User: An exposed helical phenylalanine sits against this antibody's heavy-chain loops. It belongs to the target, a stage 0 sporulation protein A homolog from Halarsenatibacter silvermanii.

The target sequence is: MLVIDDNSSARKISEEYLQAFGFRTELAVDGETVLEKMKEAETSYDLLLMDWKLPGINGLEAAQKIREEYAVQTRSEIILVSAFDREEIMTEPGSRYISDFLIKPFSPSSLFDTIMDVFGYSGRDIVQE

The starting Fv is: VH: EVQLVESGGGLVQPGGSLRLSCAASGFTSNKKVSHWVRQAPGKGLEWVGLIMTRLTVTIYDPKFQDRATISADNSKNTAYLQMNSLRAEDTAVYYCARQGKRSIEYWGQGTLVTVSS VL: DIQMTQSPSSLSASVGDRVTITCRASRDIDNRVNWYQQKPGKAPKVLIYYADNLEEGVPSRFSGSGSGTDYTLTISSLQPEDFATYYCLQRLLPPATFGQGTKVEIK

The two are predicted to dock like this:
């Protein structure tokens, strides 16, 4: 799991939640650092928990570069974290690269539910006759 | 039609092991969260743990952590529960279940494991 | 671990009665509670999720309410098919924990 947020308290809280769920975590403070980690990694991260508003390139721009430029990481799921609602985010070009959204402030249960949706069964996942 | 079918129950001796299977059909996605829940005869429901099958991430109730293993075979759409060092109090009906939206929604019929000498 | 204390452990009621079952969590669980019905020899069936949302296909006589640590399942007019055992489940954080159950019996 990679947590990307420029706020040190938010990063630490997210790390603590993910570690409590049994995930290994790494941290990054901005979009350029994320891209450096993607470039250096031999294996993909399973999940990126990425803030939309980052210094430098924003979280949606970073997601686009990850999907277009880093083949090893194309299987990573990206949860975009934002203070803005889902509808506002969906108007942005990079939103098609996002697996799901999580509105700040979020609880450990909201984070867990979102992970369960991204990696589990969500909605009507049933074969019809 | 969604179906979950448990198998592998039966009589085991104390100190032995169980290995249960949960075969799933009627699901269109390989993104799955599978749960194991048990119920001793005449007693309440008890959550054992889960697996996020794509991640191979497992979470257990701490009381089972050291002797239970949950696994999955995505090619067979099947989840497994292995428990070792069985005791009489492990006698229960074992259910597999699948996560729906915000709930443990889809349940199998259960398989009985009896631990008796 | 979050403990769920369910009450009563059993009750007797007649068809047409209003039935109330409560669960108290050992901490605030922010509406992360589901209610299940289980008939003898059958798997549990979800009735209510997120404290007060009725699962599709569940009769409207079932309702959920509460907040914080205290949650309630209500059956407004008990029917013959409602004689069963009911469980609450917290899903705030793993491990998920069930209440000990409430058996609803014919009076």
């Amino acid at each position: 799991m990679l947590v990307i947020d420029d706020n040190s308290s938010a990063r630490k809280i997210s790390e603590e939640y993910l570690q409590a769920f049994g995930f290994r975590t790494e941290l990054a403070v901005d979009g350029e650092t994320v891209l450096e980690k993607m470039k250096e990694a031999e294996t993909s991260y399973d999940l990126l928990l990425m803030d939309w508003k980052l210094p430098g390139i924003n979280g949606l721009e970073a997601a686009q570069k990850i999907r277009e430029e880093y083949a090893v990481q194309t299987r990573s799921e990206i949860i975009l974290v934002s203070a803005f609602d889902r509808e506002e985010i969906m108007t942005e070009p990079g939103s098609r690269y996002i697996s799901d959204f999580l509105i700040k402030p979020f609880s450990p249960s909201s984070l867990f539910d979102t992970i369960m949706d991204v990696f589990g069964y969500s909605g009507r996942d049933i074969v019809q006759e | 039609e969604v179906q979950l079918v448990e198998s592998g129950g039966g009589l085991v001796q104390p100190g032995g092991s169980l290995r249960l299977s949960c075969a799933a059909s009627g699901f269109t996605s390989n993104k799955k969260v599978s749960h194991w829940v048990r119920q001793a005869p005449g007693k309440g429901l008890e959550w054992v743990g889960l697996i996020m099958t794509r991640l191979t991430v497992t979470i257990y109730d701490p009381k089972f952590q050291d002797r239970a293993t949950i696994s999955a075979d995505n090619s067979k759409n099947t989840a497994y529960l292995q428990m070792n060092s069985l005791r009489a109090e492990d006698t229960a009906v074992y259910y597999c279940a699948r996560q729906g939206k915000r709930s443990i929604e889809y349940w199998g019929q259960g398989t009985l494991v009896t631990v008796s000498s | 671990d979050i403990q769920m204390t369910q009450s009563p452990s059993s009750l007797s009621a007649s068809v047409g009665d209003r039935v109330t079952i409560t669960c108290r969590a050992s901490r605030d669980i922010d509406n992360r509670v589901n209610w299940y019905q289980q008939k003898p020899g059958k798997a549990p069936k979800v009735l209510i999720y997120y404290a007060d949302n009725l699962e599709e296909g569940v009769p409207s006589r079932f309702s959920g309410s509460g907040s914080g640590t205290d949650y309630t399942l209500t059956i407004s007019s008990l029917q013959p098919e409602d004689f069963a055992t009911y469980y609450c489940l917290q899903r705030l954080l793993p491990p998920a924990t069930f209440g000990q159950g409430t058996k609803v019996e014919i009076k």

Advisor: That is F119. Numbering is sequential along each chain; binder residues carry VH or VL, and the rest are the target's. No experiment stands behind these structures or binding outcomes; all are predictions.

User: VH M52, in CDR-H2, rests against F23, F112 and I115. Briefly: VH M52D and predicted binding?

Advisor: Impairs it severely. No reliable pose emerges. Aspartate probably cannot shed its water to enter this hydrophobic patch.

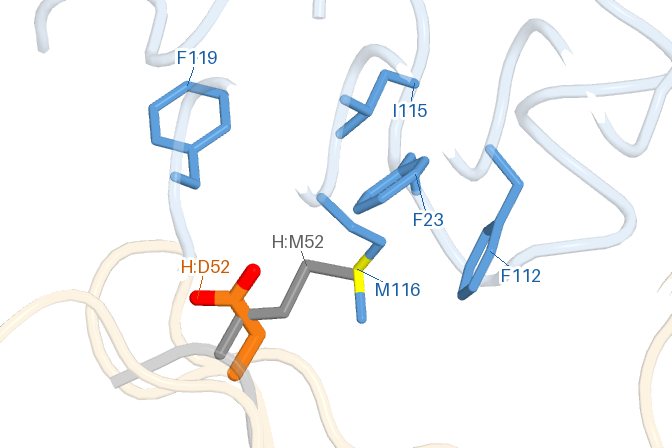
VH M52D beside F23, F112, I115, M116 and F119, with the old side chain gray, the new one orange and target residues blue. Only one of the repeated predictions is pictured each time, with dashes for its possible hydrogen bonds; a bond that most other predictions lack is treated as absent in the text.

User: VH T28, in CDR-H1, grazes D125, I126 and V127. Your verdict on VH T28K: help, hindrance or neither?

Advisor: Neither, really, as modelled. The lysine lies against D125 and their backbones hydrogen-bond, but no salt bridge appears. Such a bond needs no particular side chain, so the charge may add little.

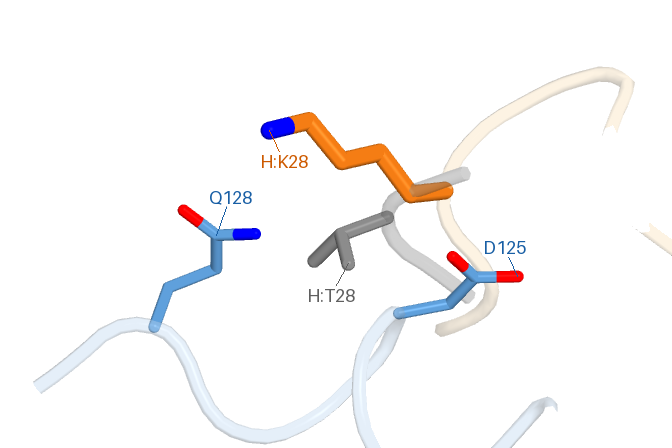
VH T28K near D125 and Q128, with the old binder laid onto the new pose.

User: VH L55, in CDR-H2, contacts F23, D46 and F119. With VH L55I, does the binder become less sticky?

Advisor: No, it is predicted to become stickier, and this is now the running best. Isoleucine keeps the same neighbours, while VH T28 gains a hydrogen bond to the D125 backbone. Branching nearer the backbone may fit better, though the local contacts do not explain the gain.

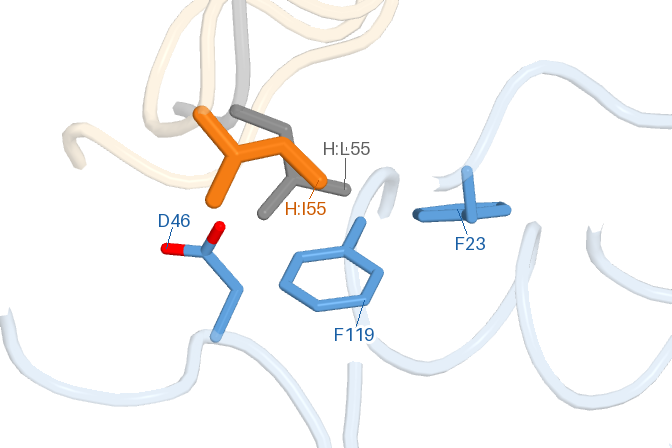
VH L55I among F23, D46 and F119.

User: VH F27, in CDR-H1, only brushes D125. Would you expect VH F27N to loosen the hold?

Advisor: No, the computed hold is about unchanged. Asparagine finds no lasting contact, the pose shifts, VH V2 leaves I126, and VH T28 loses its bonds to D125. These peripheral contacts seem to contribute little.

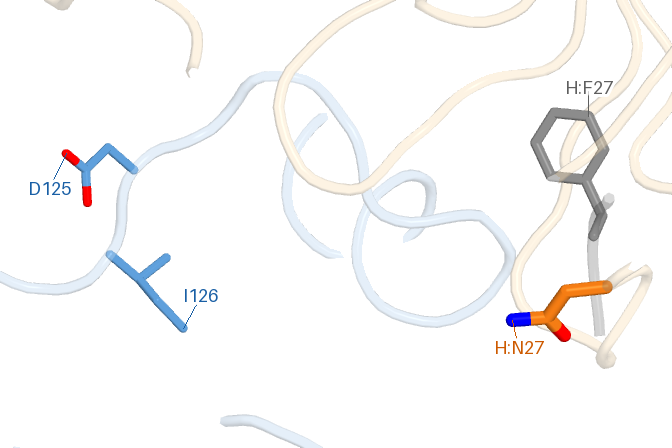
VH F27N near D125 and I126.

User: VH V33, in CDR-H1, sits against M116 and G120. Quick check on VH V33S: gain, loss or wash?

Advisor: A large predicted loss, with no trustworthy pose. Valine's compact, nonpolar shape probably matches this spot, whereas serine is smaller and polar.

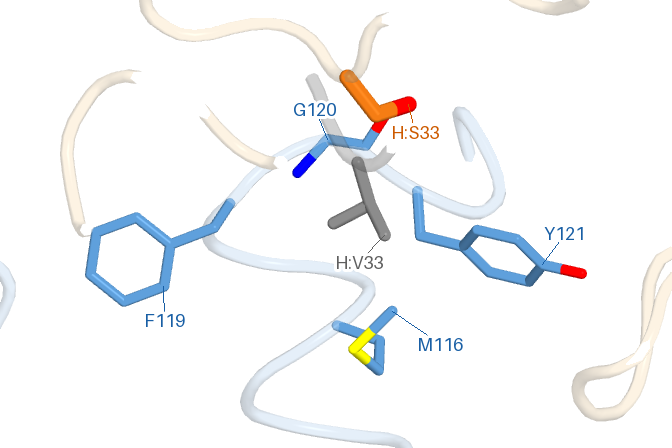
VH V33S beside M116, F119, G120 and Y121.

User: VL R32, in CDR-L1, forms a salt bridge with D113. What does VL R32Y do to binding?

Advisor: Impairs it badly in this prediction, and the complex has no dependable pose. Tyrosine removes a charge pair, but without contacts to inspect, the cause is uncertain.

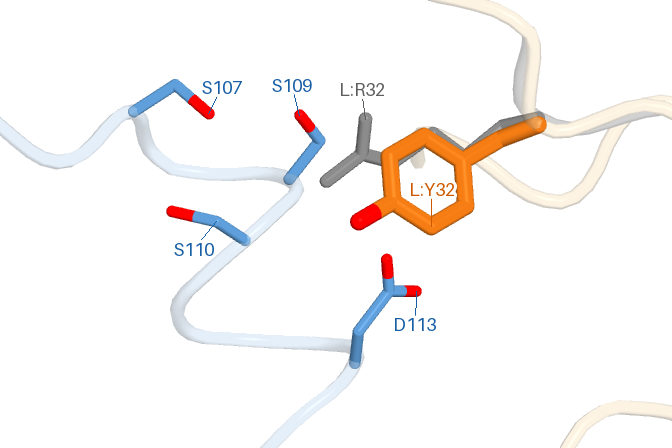
VL R32Y near S107, S109, S110 and D113, with the variant laid onto the earlier design's pose.

User: Back to VH V33, against M116 and G120. Is VH V33Y a help, a hindrance or neither?

Advisor: A major hindrance, as computed, again without a credible pose. Glycine lets a partner come very close, probably too close to leave room for a ring. Together with serine, this suggests that both size and nonpolar character matter.

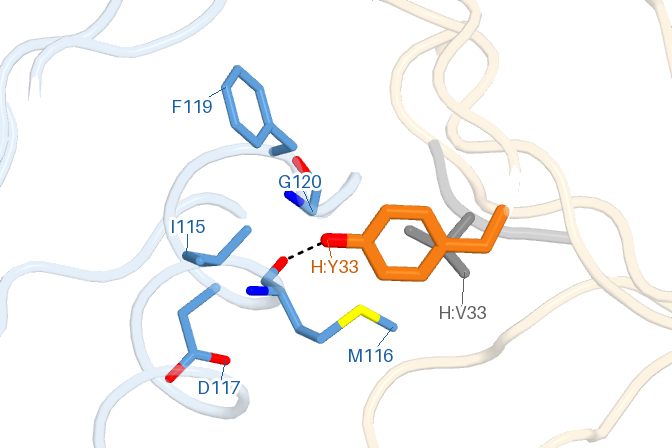
VH V33Y beside I115, M116, D117, F119 and G120.

User: VH F27 still skims D125. Does VH F27Y make the binder less sticky?

Advisor: No, it is modelled as about equally sticky. Tyrosine just grazes S122, so its hydroxyl apparently finds nothing useful to do.

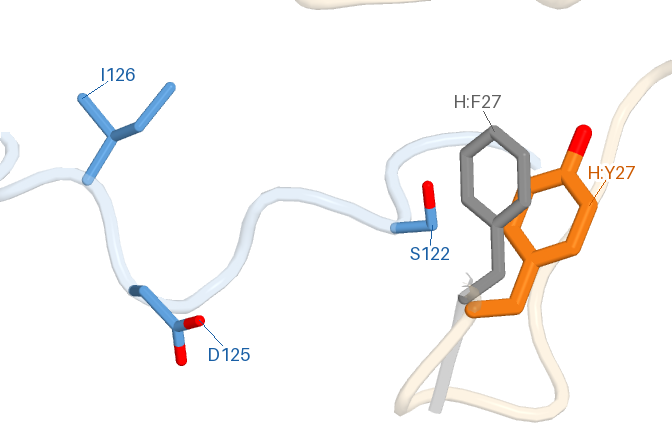
VH F27Y near S122, D125 and I126.

User: VL L93, in CDR-L3, lies against P108 and S109. Should VL L93R loosen the hold?

Advisor: Yes, the predicted hold loosens. Arginine makes no stable contact, and VH Q99 and VH Y106 lose touch with M116 and I126, respectively. The proline surface likely suits leucine better than an unpaired charge.

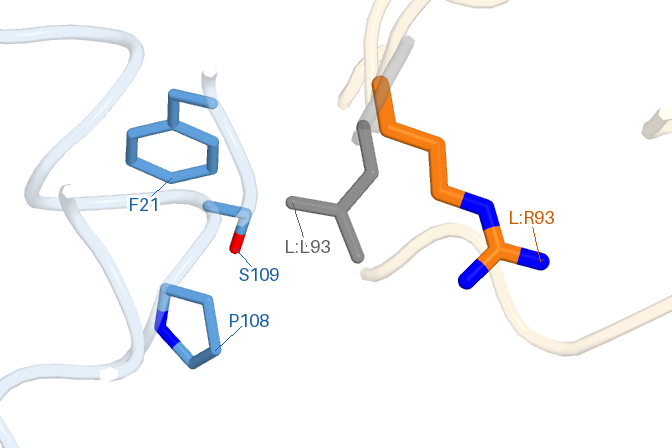
VL L93R near F21, P108 and S109.

User: VL R91, in CDR-L3, also forms a salt bridge with D113. VL R91K: gain, loss or wash?

Advisor: A computed loss. Lysine keeps the charge but has no persistent target contact, and VH T28 loses a hydrogen bond to the D125 backbone. Arginine's longer reach and broad guanidinium group probably matter.

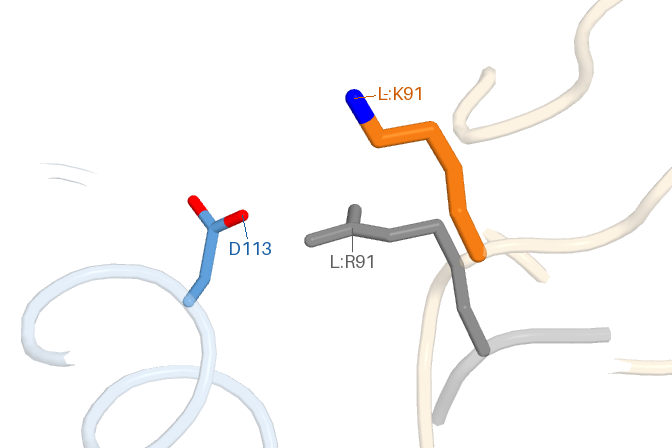
VL R91K near D113.

User: Again VH F27, with its faint touch on D125. Briefly: VH F27K and binding?

Advisor: Essentially no predicted effect. Lysine does not engage the target, despite the nearby acid. The VH V2 contact with I126 and the VH T28 bonds to D125 disappear, again suggesting a dispensable edge.

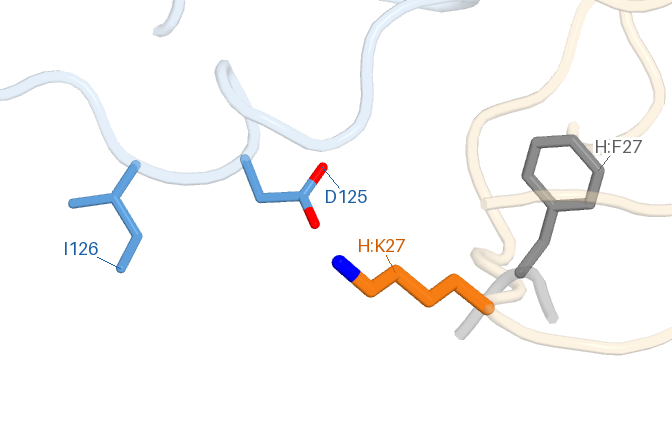
VH F27K near D125 and I126.

User: VL L92, in CDR-L3, rests on S109. Your verdict on VL L92A?

Advisor: A help, by prediction, so it joins VH L55I in the running best. The alanine's backbone hydrogen-bonds to S109. VL R32 gains contact with D113 and VL P94 with F21, although VH Q99 leaves M116. Less bulk may let the loop settle closer to the helix.

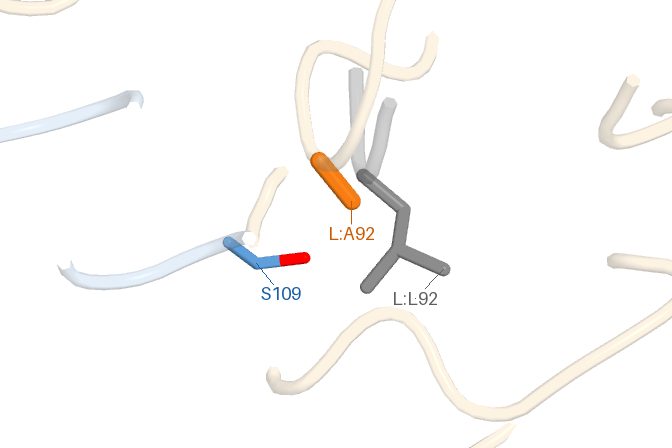
VL L92A beside S109.

User: VH V57, in CDR-H2, contacts F23. Is the VH V57H variant less sticky?

Advisor: No, it is modelled as stickier and becomes the running best. Histidine lies against G22 and F23 and hydrogen-bonds to the F21 backbone. VH Q99 regains M116, and a close approach between the positive charges of VH R54 and R75 disappears. A flat ring with polar nitrogens plausibly suits a loop offering both an aromatic side chain and exposed backbone.

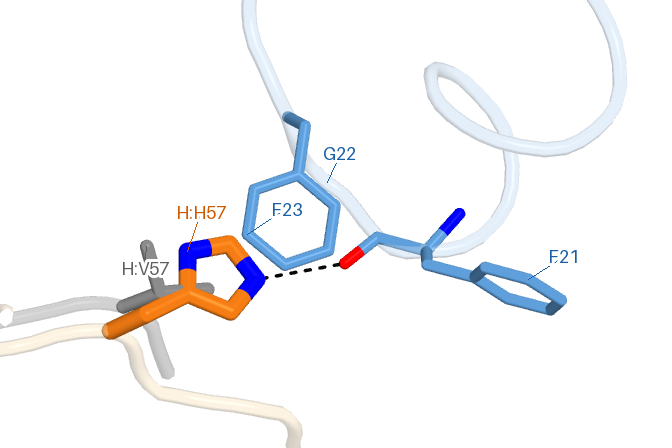
VH V57H beside F21, G22 and F23.

User: VL R32 now touches S109 and D113, keeping its salt bridge to the latter. Would you expect VL R32Y to loosen this version's hold?

Advisor: No, this time the computed hold is about the same, so arginine stays. Tyrosine lies against S109, S110 and D113, perhaps offsetting the loss of its own position's salt bridge and the one from VH R102 to D117. The same change fared far worse before VL L92A and VH V57H, so context appears to matter, though neither can be singled out.

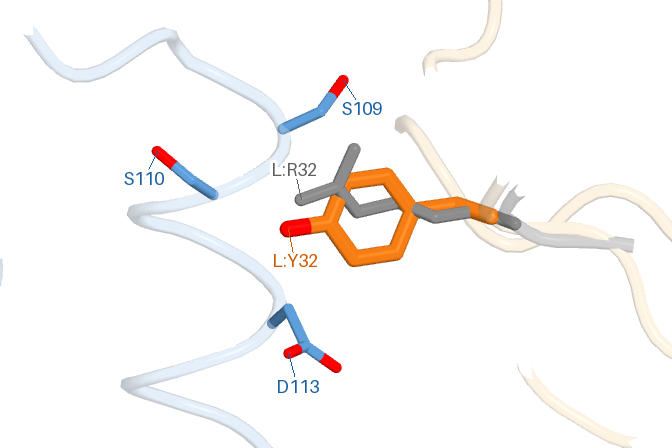
VL R32Y beside S109, S110 and D113.

User: VH T56, in CDR-H2, has no lasting target contact. VH T56R: gain, loss or wash?

Advisor: A predicted wash. Arginine finds no partner either, probably because this position faces solvent.

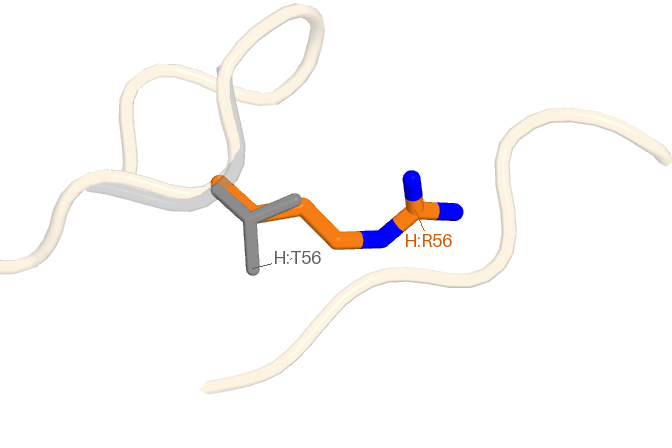
VH T56R, with no target residue close enough to be drawn.

User: Which design comes out best overall?

Advisor: The one carrying VH L55I, VH V57H and VL L92A. It is predicted to bind far better than the start, with a confidently modelled interface.

Its sequence is: VH: EVQLVESGGGLVQPGGSLRLSCAASGFTSNKKVSHWVRQAPGKGLEWVGLIMTRITHTIYDPKFQDRATISADNSKNTAYLQMNSLRAEDTAVYYCARQGKRSIEYWGQGTLVTVSS VL: DIQMTQSPSSLSASVGDRVTITCRASRDIDNRVNWYQQKPGKAPKVLIYYADNLEEGVPSRFSGSGSGTDYTLTISSLQPEDFATYYCLQRALPPATFGQGTKVEIK

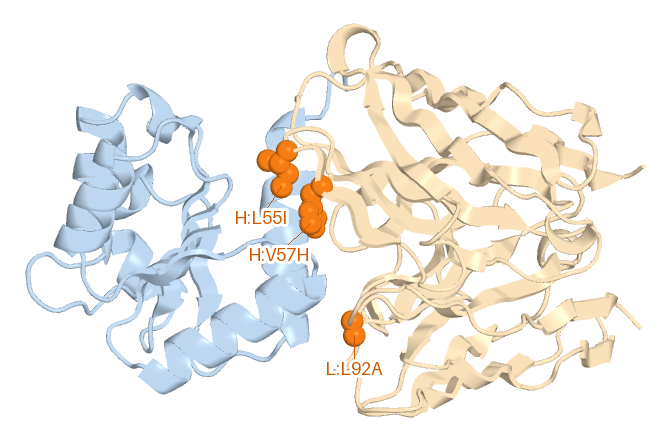
The whole final complex, with the target pale blue, the binder pale orange and side chains that differ from the start as orange spheres.

User: What does this target want from a binder?

Advisor: The predictions favor nonpolar side chains over the central patch: methionine at VH 52 against F23, I115 and F119, isoleucine at VH 55 against F119 and D46, and compact valine at VH 33 against M116 and G120. Alongside, they favor histidine at VH 57 for the F21 backbone and leucine at VL 93 for F21 and P108. A small residue at VL 92 seems to let its backbone reach S109.

Positive charge appears useful where it meets an acid, especially arginine at VL 91 for D113. Arginine at VL 32 is the safer choice, since tyrosine is tolerated in only one of the backgrounds tried. The final model also pairs VH R102 with D113 and D117, and VH K31 and VH R54 with E77, though no variant tests them.

The predictions argue against aspartate in the hydrophobic patch, serine or tyrosine at VH 33, arginine at VL 93 and lysine at VL 91. The changes tried at VH 27, VH 28 and VH 56 make little computed difference, so the favored design depends more on close fit at the centre than on added charge around the rim.